Student: The target is a methyltransferase domain-containing protein from Bacteria candidate phyla.

Target sequence: MFKFGKKVNNKLLSLITLLPKNGEVLDLGSGLGANNIFLAKQGFKIACLDKDKEVIKRLKKAYPNINAVEKDILKFNFQEKKYNLVLALNVLHFFNSKDIKLIINNILRSLKKDGLFYLQVFSTKDSGYNKFLKSAKETEKNTFYSEKMRSFMHFFRKEELIKFFSKNRILEIEEKILKDSHPPRGKHKHAIIRILVRK

Starting minibinder: GLSSSDDETDIDFPDDVMKEIEDFLKEYLALADEAKKEGDKEMIPKVEEGNKDYVKLVQKVAKDPNPDAEDVKRQLQKILDKILN

Co-folded model of the target and the binder:
């Protein structure tokens, strides 16, 4: 087994029992994470995207049954009605609002009937939000461009996501404030929103 | 680079505990698939109850700082036994 990520998302462990045996899964932006490896071990048909060529090369070699694709999510060809599950964990907050809408619409079209979309993103309650307000240009509401990161950062509101998926069945939505267990403690308050949607 | 300890949403189970969960899930998914395909009116609700029991167990084990793999295996086997009986 490759020695990449070892931690599996706790909600993924819970939702996996909702999937059909040998279901089709698309994992966006976490090609070296434990989640796609865990799902592959369970017999799911996994496709995963990563822009890093070396990540994709290593994944193909170690786990040839995973369909690893070197691709920008904005350029990926989302096949219609293909997946039982699409994962987008800690990836969509790196885009502006227009691109987020485009990506989500593509994801929803790519889901089979009763397919699941599991999304996790940074919340406006994340301590980074106030830091960006003070030090970066807000290019649109709750969206900043970081020259250091050379990417956007969009902080989500719970209400924004509820409205986004108003025509879908929201099985679960949670805004959660996480404590940073690494020193220096109390200086980083991560806040996320995670949402599980059924098409 | 991944931070392993600052994210309550991700779990690093001991390898032996994770193996028991993986083994259970393979069996569970097979039982659920068979019940659905055959329209087994008696097994489908047992599979659904097993799902609820599984979710509760995983949440409990995730909060345990020192989970015992044999205990986890025993509890997972109880879930399977209920589905099959």
């Amino acid at each position: 087994m490759f020695k990449f990520g070892k931690k599996v998302n706790n909600k993924l462990l819970s939702l996996i029992t909702l999937l059909p045996k040998n279901g089709e899964v698309l994992d966006l932006g976490s090609g070296l994470g434990a989640n796609n490896i865990f799902l592959a071990k369970q017999g799911f048909k996994i496709a995963c995207l990563d822009k890093d060529k070396e990540v994709i090369k290593r994944l193909k070699k170690a786990y040839p049954n995973i369909n690893a694709v070197e691709k920008d999510i904005l350029k990926f060809n989302f096949q219609e009605k293909k997946y039982n599950l699409v994962l987008a964990l800690n990836v969509l907050h790196f885009f502006n609002s227009k691109d987020i809408k485009l990506i989500i619409n593509n994801i929803l079209r790519s889901l089979k009937k009763d397919g699941l979309f599991y999304l996790q993103v940074f919340s406006t309650k994340d301590s980074g939000y106030n830091k960006f307000l003070k030090s970066a240009k807000e290019t649109e509401k709750n969206t900043f461009y970081s020259e250091k990161m050379r990417s956007f950062m969009h902080f989500f509101r719970k209400e924004e996501l509820i409205k986004f998926f108003s025509k879908n069945r929201i099985l679960e939505i949670e805004e959660k404030i996480l404590k940073d267990s690494h020193p220096p403690r109390g200086k980083h308050k991560h806040a996320i929103i995670r949402i599980l949607v059924r098409k | 680079g991944l931070s392993s300890s600052d994210d309550e949403t991700d779990i690093d189970f001991p390898d032996d505990v994770m193996k028991e969960i993986e083994d259970f899930l393979k069996e569970y998914l097979a039982l659920a698939d068979e019940a659905k395909k055959e329209g087994d009116k008696e097994m489908i609700p047992k599979v659904e109850e097993g799902n609820k029991d599984y979710v509760k167990l995983v949440q409990k084990v995730a909060k345990d700082p020192n989970p015992d793999a044999e205990d986890v295996k025993r509890q997972l086997q109880k879930i399977l036994d209920k589905i099959l009986n």

All structures and binding changes here are computed predictions, not measurements.

What does D10S with I11F, in the binder's N-terminal loop, do to binding?

Tutor: It weakens predicted binding, so the starting design remains the incumbent. S10 still rests against target K7, and F11 keeps the backbone hydrogen bond to target V8 and the contact with N10. Losing a negative charge beside a lysine might matter, but the contacts don't explain the drop.

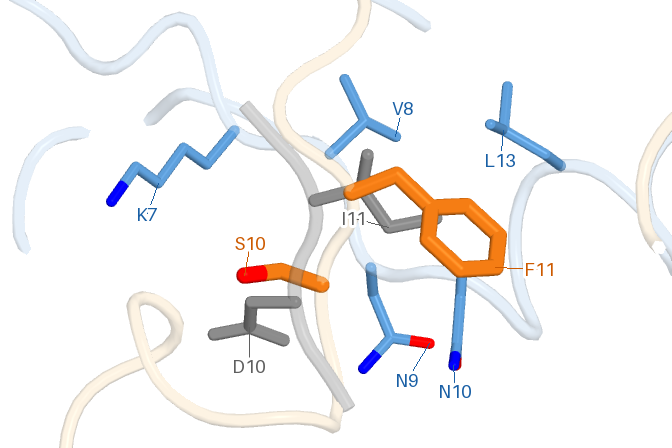
D10S and I11F near target K7, V8 and N10, with old side chains gray, new ones orange and target residues blue. Here and below, any dashes link polar atoms that lie close in one sampled model; the description keeps to bonds found in a majority of the models.

Student: Would L29K in the first helix, with Y54M in the second, count as affinity-maturing?

Tutor: No, predicted affinity erodes sharply. In the incumbent, L29 leans on target F44, while Y54 hydrogen-bonds to the backbone of target L13 and lies against T17. The variant cannot be placed reliably, and either edit could be responsible.

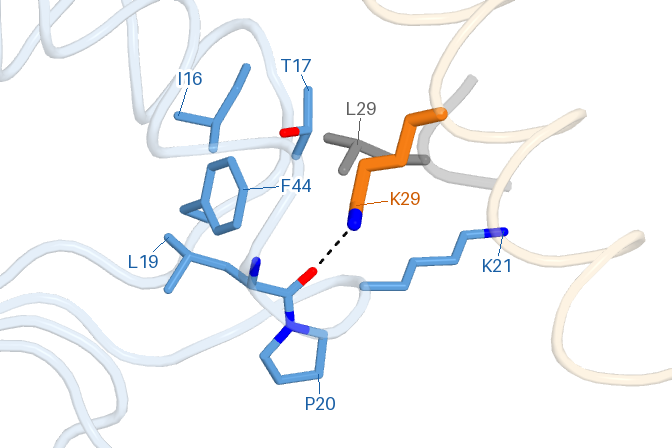
L29K near target I16, K21 and F44.

Student: Is the variant with loop edit E8M and L29I a stronger or weaker binder than the incumbent?

Tutor: Neither; it is predicted to bind equivalently, and the incumbent stays. M8 trades a backbone hydrogen bond to target N10 and a salt bridge with K176 for contact with L178. I29 keeps target F44 and adds I16 and K21. Another branched hydrophobe seems acceptable there, though gains and losses may cancel.

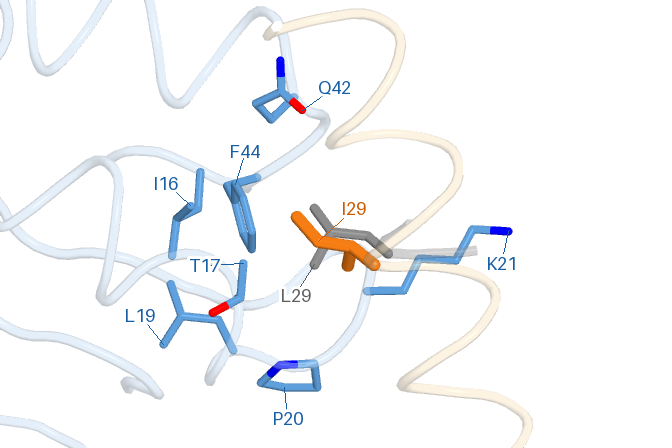
L29I near target I16, K21 and F44.

Student: Sort E22Q with K26E, both in the first helix: stronger binder, weaker binder or no change?

Tutor: Stronger, by prediction, making this the new incumbent. Q22 loses the salt bridge to target K41 but keeps its F38 contact and backbone hydrogen bond to Q42, which it now also presses against. Position 26 goes from a backbone hydrogen bond with target Q42 to merely grazing it. The contacts offer no clear reason, though removing a positive charge near target K41 may help.

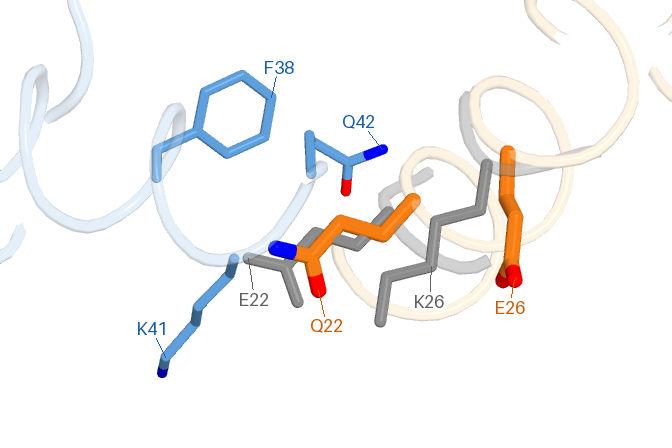
E22Q and K26E near target F38, K41 and Q42.

Student: Would S5G, in the loop, make a stronger or weaker candidate?

Tutor: Weaker, the prediction suggests. S5 only brushes target K7, and G5 has no lasting contact. So small a loss explains little; glycine may make the loop floppier.

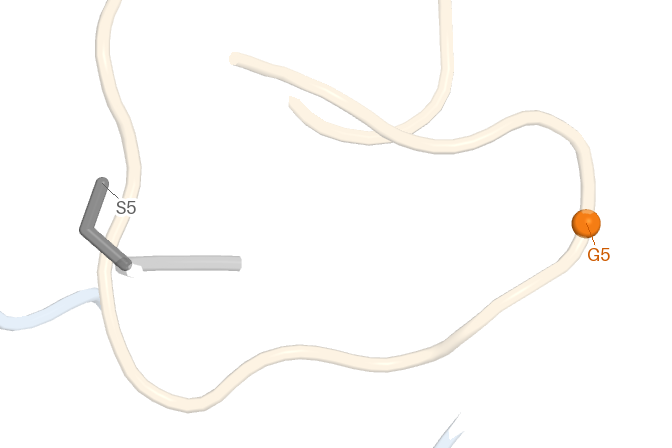
S5G, with the old binder laid onto the new pose and no target residue close enough to draw.

Student: What does L2K, near the N-terminus, do to binding together with Y54K?

Tutor: It greatly weakens predicted binding, leaving no dependable placement. L2 has no persistent target contact in the incumbent, so suspicion falls on Y54. Lysine can donate hydrogen bonds, but offers no ring to lay against target T17.

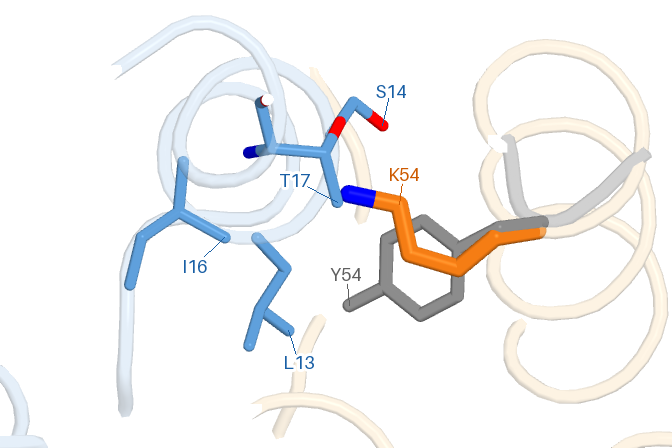
Y54K near target L13 and T17, with the variant laid onto the earlier design's pose.

Student: Would M18I with L25N, in the first helix, mature affinity?

Tutor: No, it erodes predicted affinity. I18 still meets target F38, and N25 still meets I16 and Q42, while binder E8 loses its backbone hydrogen bond to target N10. A polar amide probably suits target I16 less than leucine does, but the edits aren't separated.

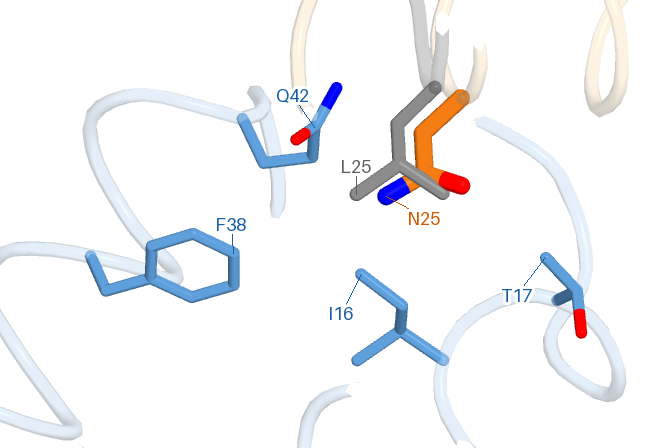
L25N near target I16, F38 and Q42.

Student: Which better describes Y54I alone: stronger than the incumbent, or weaker?

Tutor: Far weaker in the prediction, with no convincing bound arrangement. This isolates position 54. Isoleucine is hydrophobic but cannot supply tyrosine's hydrogen bond to the target L13 backbone or its flat face against T17. Methionine and lysine also lack the hydroxyl-bearing ring, which plausibly links these outcomes.

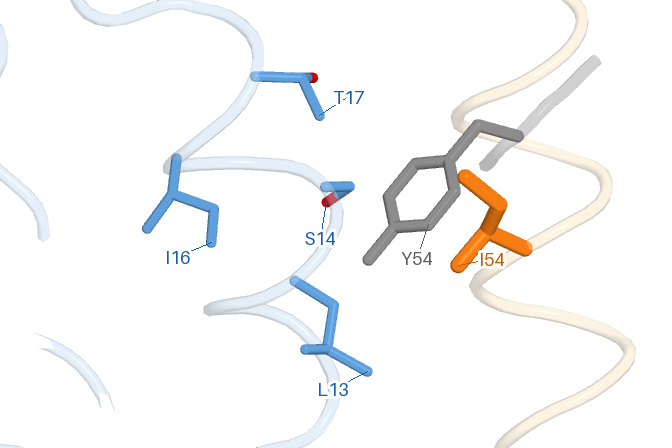
Y54I near target L13 and T17.

Student: Which bin takes the first-helix pair Y28E and L29K: stronger, weaker or no change?

Tutor: Weaker predicted binding. Y28's contact with target T17 dwindles to a graze, and K29 leaves target F44, only skimming T17 through P20. The binder shifts, and its D7 replaces T9 in backbone pairing with target N10. Charged side chains probably fit this largely nonpolar patch poorly.

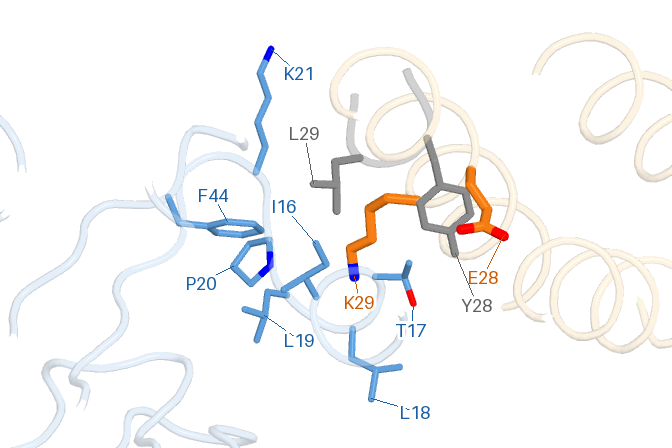
Y28E and L29K near target T17, L19 and F44.

Student: Would I11A with Y28F be a stronger or weaker candidate?

Tutor: Weaker, it seems from the modelling. F28 keeps tyrosine's contact with target T17. A11 still touches target N10 but loses the backbone hydrogen bond to V8, and binder E8 leaves target L178. Isoleucine may hold the loop extended better than alanine, though the missing tyrosine hydroxyl could also matter.

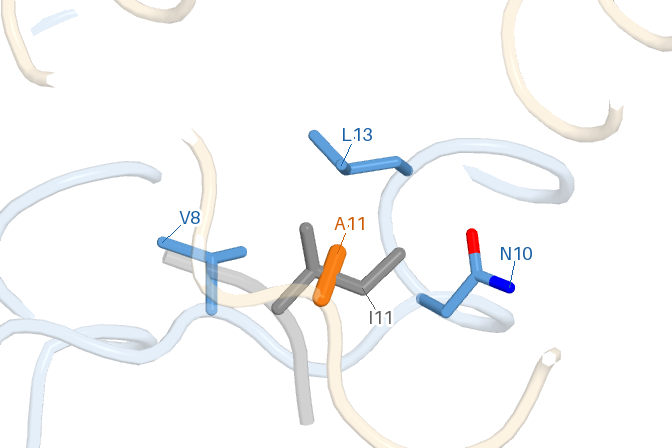
I11A near target V8, N10 and L13.

Student: What does N51R, in the second helix, do to binding?

Tutor: It strengthens predicted binding and joins Q22 and E26 in the incumbent. N51 hydrogen-bonds to target T17, whereas R51 lies against both T17 and L18. Arginine's long side chain presumably covers enough extra surface to outweigh losing that bond and binder T9's contact with target L178.

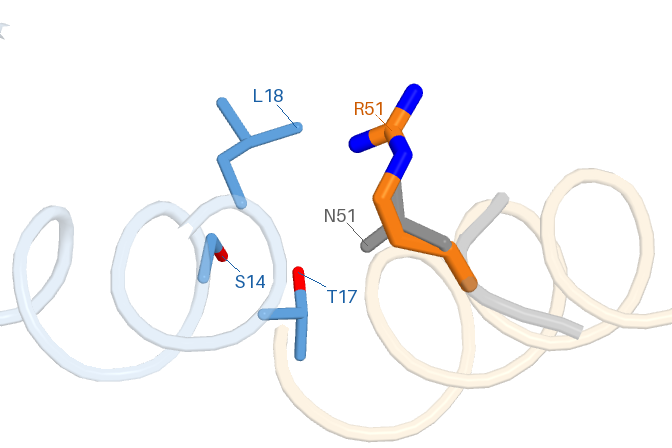
N51R near target S14, T17 and L18.

Student: Would D10Y with E26Q be affinity-maturing?

Tutor: No, predicted affinity stays flat, and neither is kept. Y10 adds target N9 to its contacts with K7 and V8. Q26 goes from grazing target Q42 to hydrogen-bonding with the K41 backbone. The binder shifts and gains links to target R194 and K6, so extra contacts need not mean improvement.

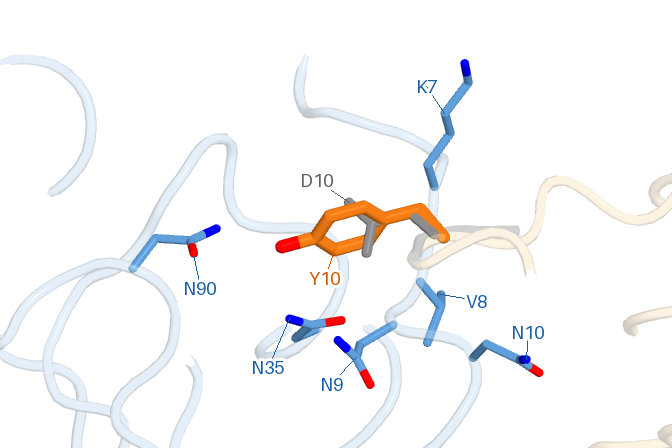
D10Y near target K7, V8 and N9.

Student: Is the L29N variant a stronger or weaker binder than the incumbent?

Tutor: Much weaker, as modelled. L29 nestles against target K21 and F44, but N29 loses both and only brushes Q42 as the binder moves. This lone edit suggests the pocket needs a hydrophobic side chain, consistent with the isoleucine and lysine variants.

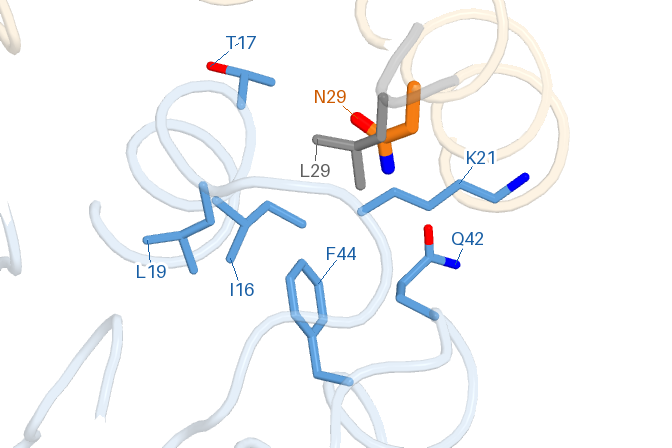
L29N near target K21, Q42 and F44.

Student: Sort L2W with L25Y: stronger, weaker or no change?

Tutor: Far weaker by prediction, without a reliable placement. In the current incumbent, L2 reaches target F122, F132 and M153, while L25 fits against I16, F38 and Q42. Either larger ring might crowd its site, but the pair doesn't reveal which.

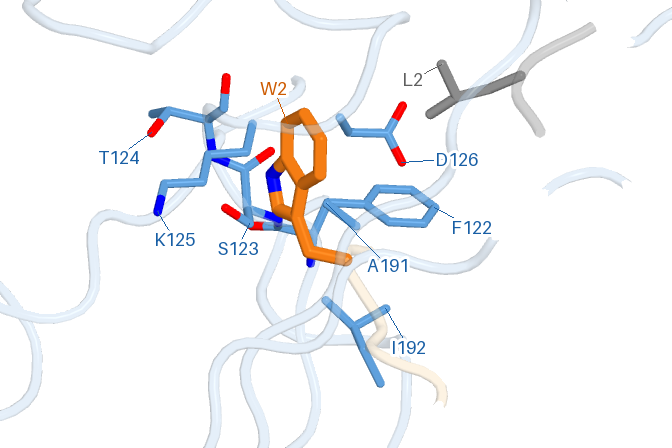
L2W near target F122 and I192, with the variant laid onto the earlier design's pose.

Student: Would L29E with neighbouring A30W be a stronger or weaker candidate?

Tutor: Much weaker, the prediction says. E29 keeps target F44 but loses K21, and W30 only skims K21 where alanine sat against it. Binder Q22 also loses its backbone hydrogen bond to target Q42. A carboxylate beside F44 is probably unfavorable, and tryptophan's bulk may contribute.

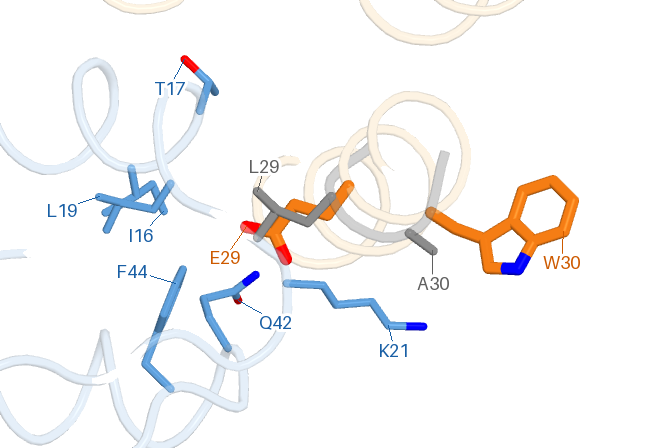
L29E and A30W near target K21, Q42 and F44.

Student: What does Q22E with E26S do to binding?

Tutor: It strengthens predicted binding, and both edits enter the incumbent. E22 restores the salt bridge to target K41, keeping the F38 contact and backbone hydrogen bond to Q42. S26 makes a backbone hydrogen bond to target Q42, which E26 only grazed, while binder L25 loses contact with Q42. A small residue may let the helix settle closer, though neither edit is isolated.

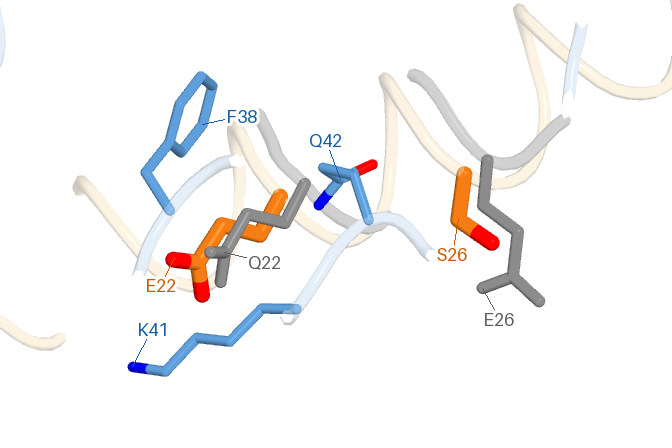
Q22E and E26S near target F38, K41 and Q42.

Student: Which design is best overall?

Tutor: This last one, predicted to bind far better than the start, with a confidently modelled interface. Its net edits are K26S and N51R.

Final sequence: GLSSSDDETDIDFPDDVMKEIEDFLSEYLALADEAKKEGDKEMIPKVEEGRKDYVKLVQKVAKDPNPDAEDVKRQLQKILDKILN

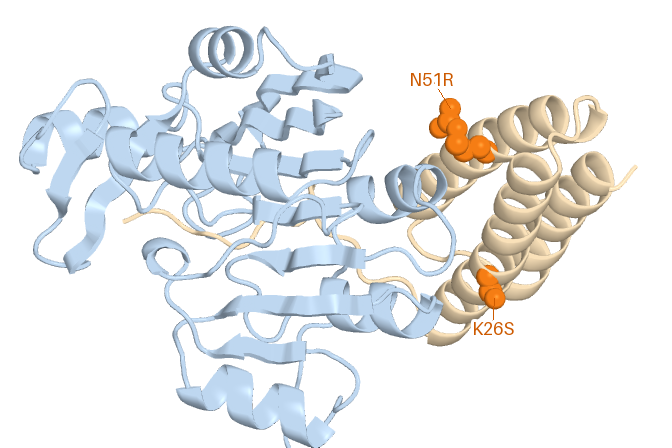
The final complex, with the target pale blue, the binder pale orange and side chains that differ from the start as orange spheres.

Student: What does this target want from a binder?

Tutor: The predictions favor tyrosine at binder position 54, bonding to the target L13 backbone, and leucine or possibly isoleucine at 29, against target F44. Each has a single-edit trial behind it, as does the long arginine at 51 covering target T17 and L18.

Paired edits give softer support for L25 against target I16 and F38, Y28 against T17, and E22 with a small S26 beside target K41 and Q42. The binder's loop does best with T9 and I11 pairing their backbones with target N10 and V8.

The predictions argue against replacing Y54, putting polar or charged residues at 29, or using glycine at 5. More tentatively, they disfavor polar or bulky residues at 25 and replacing I11 with alanine or phenylalanine.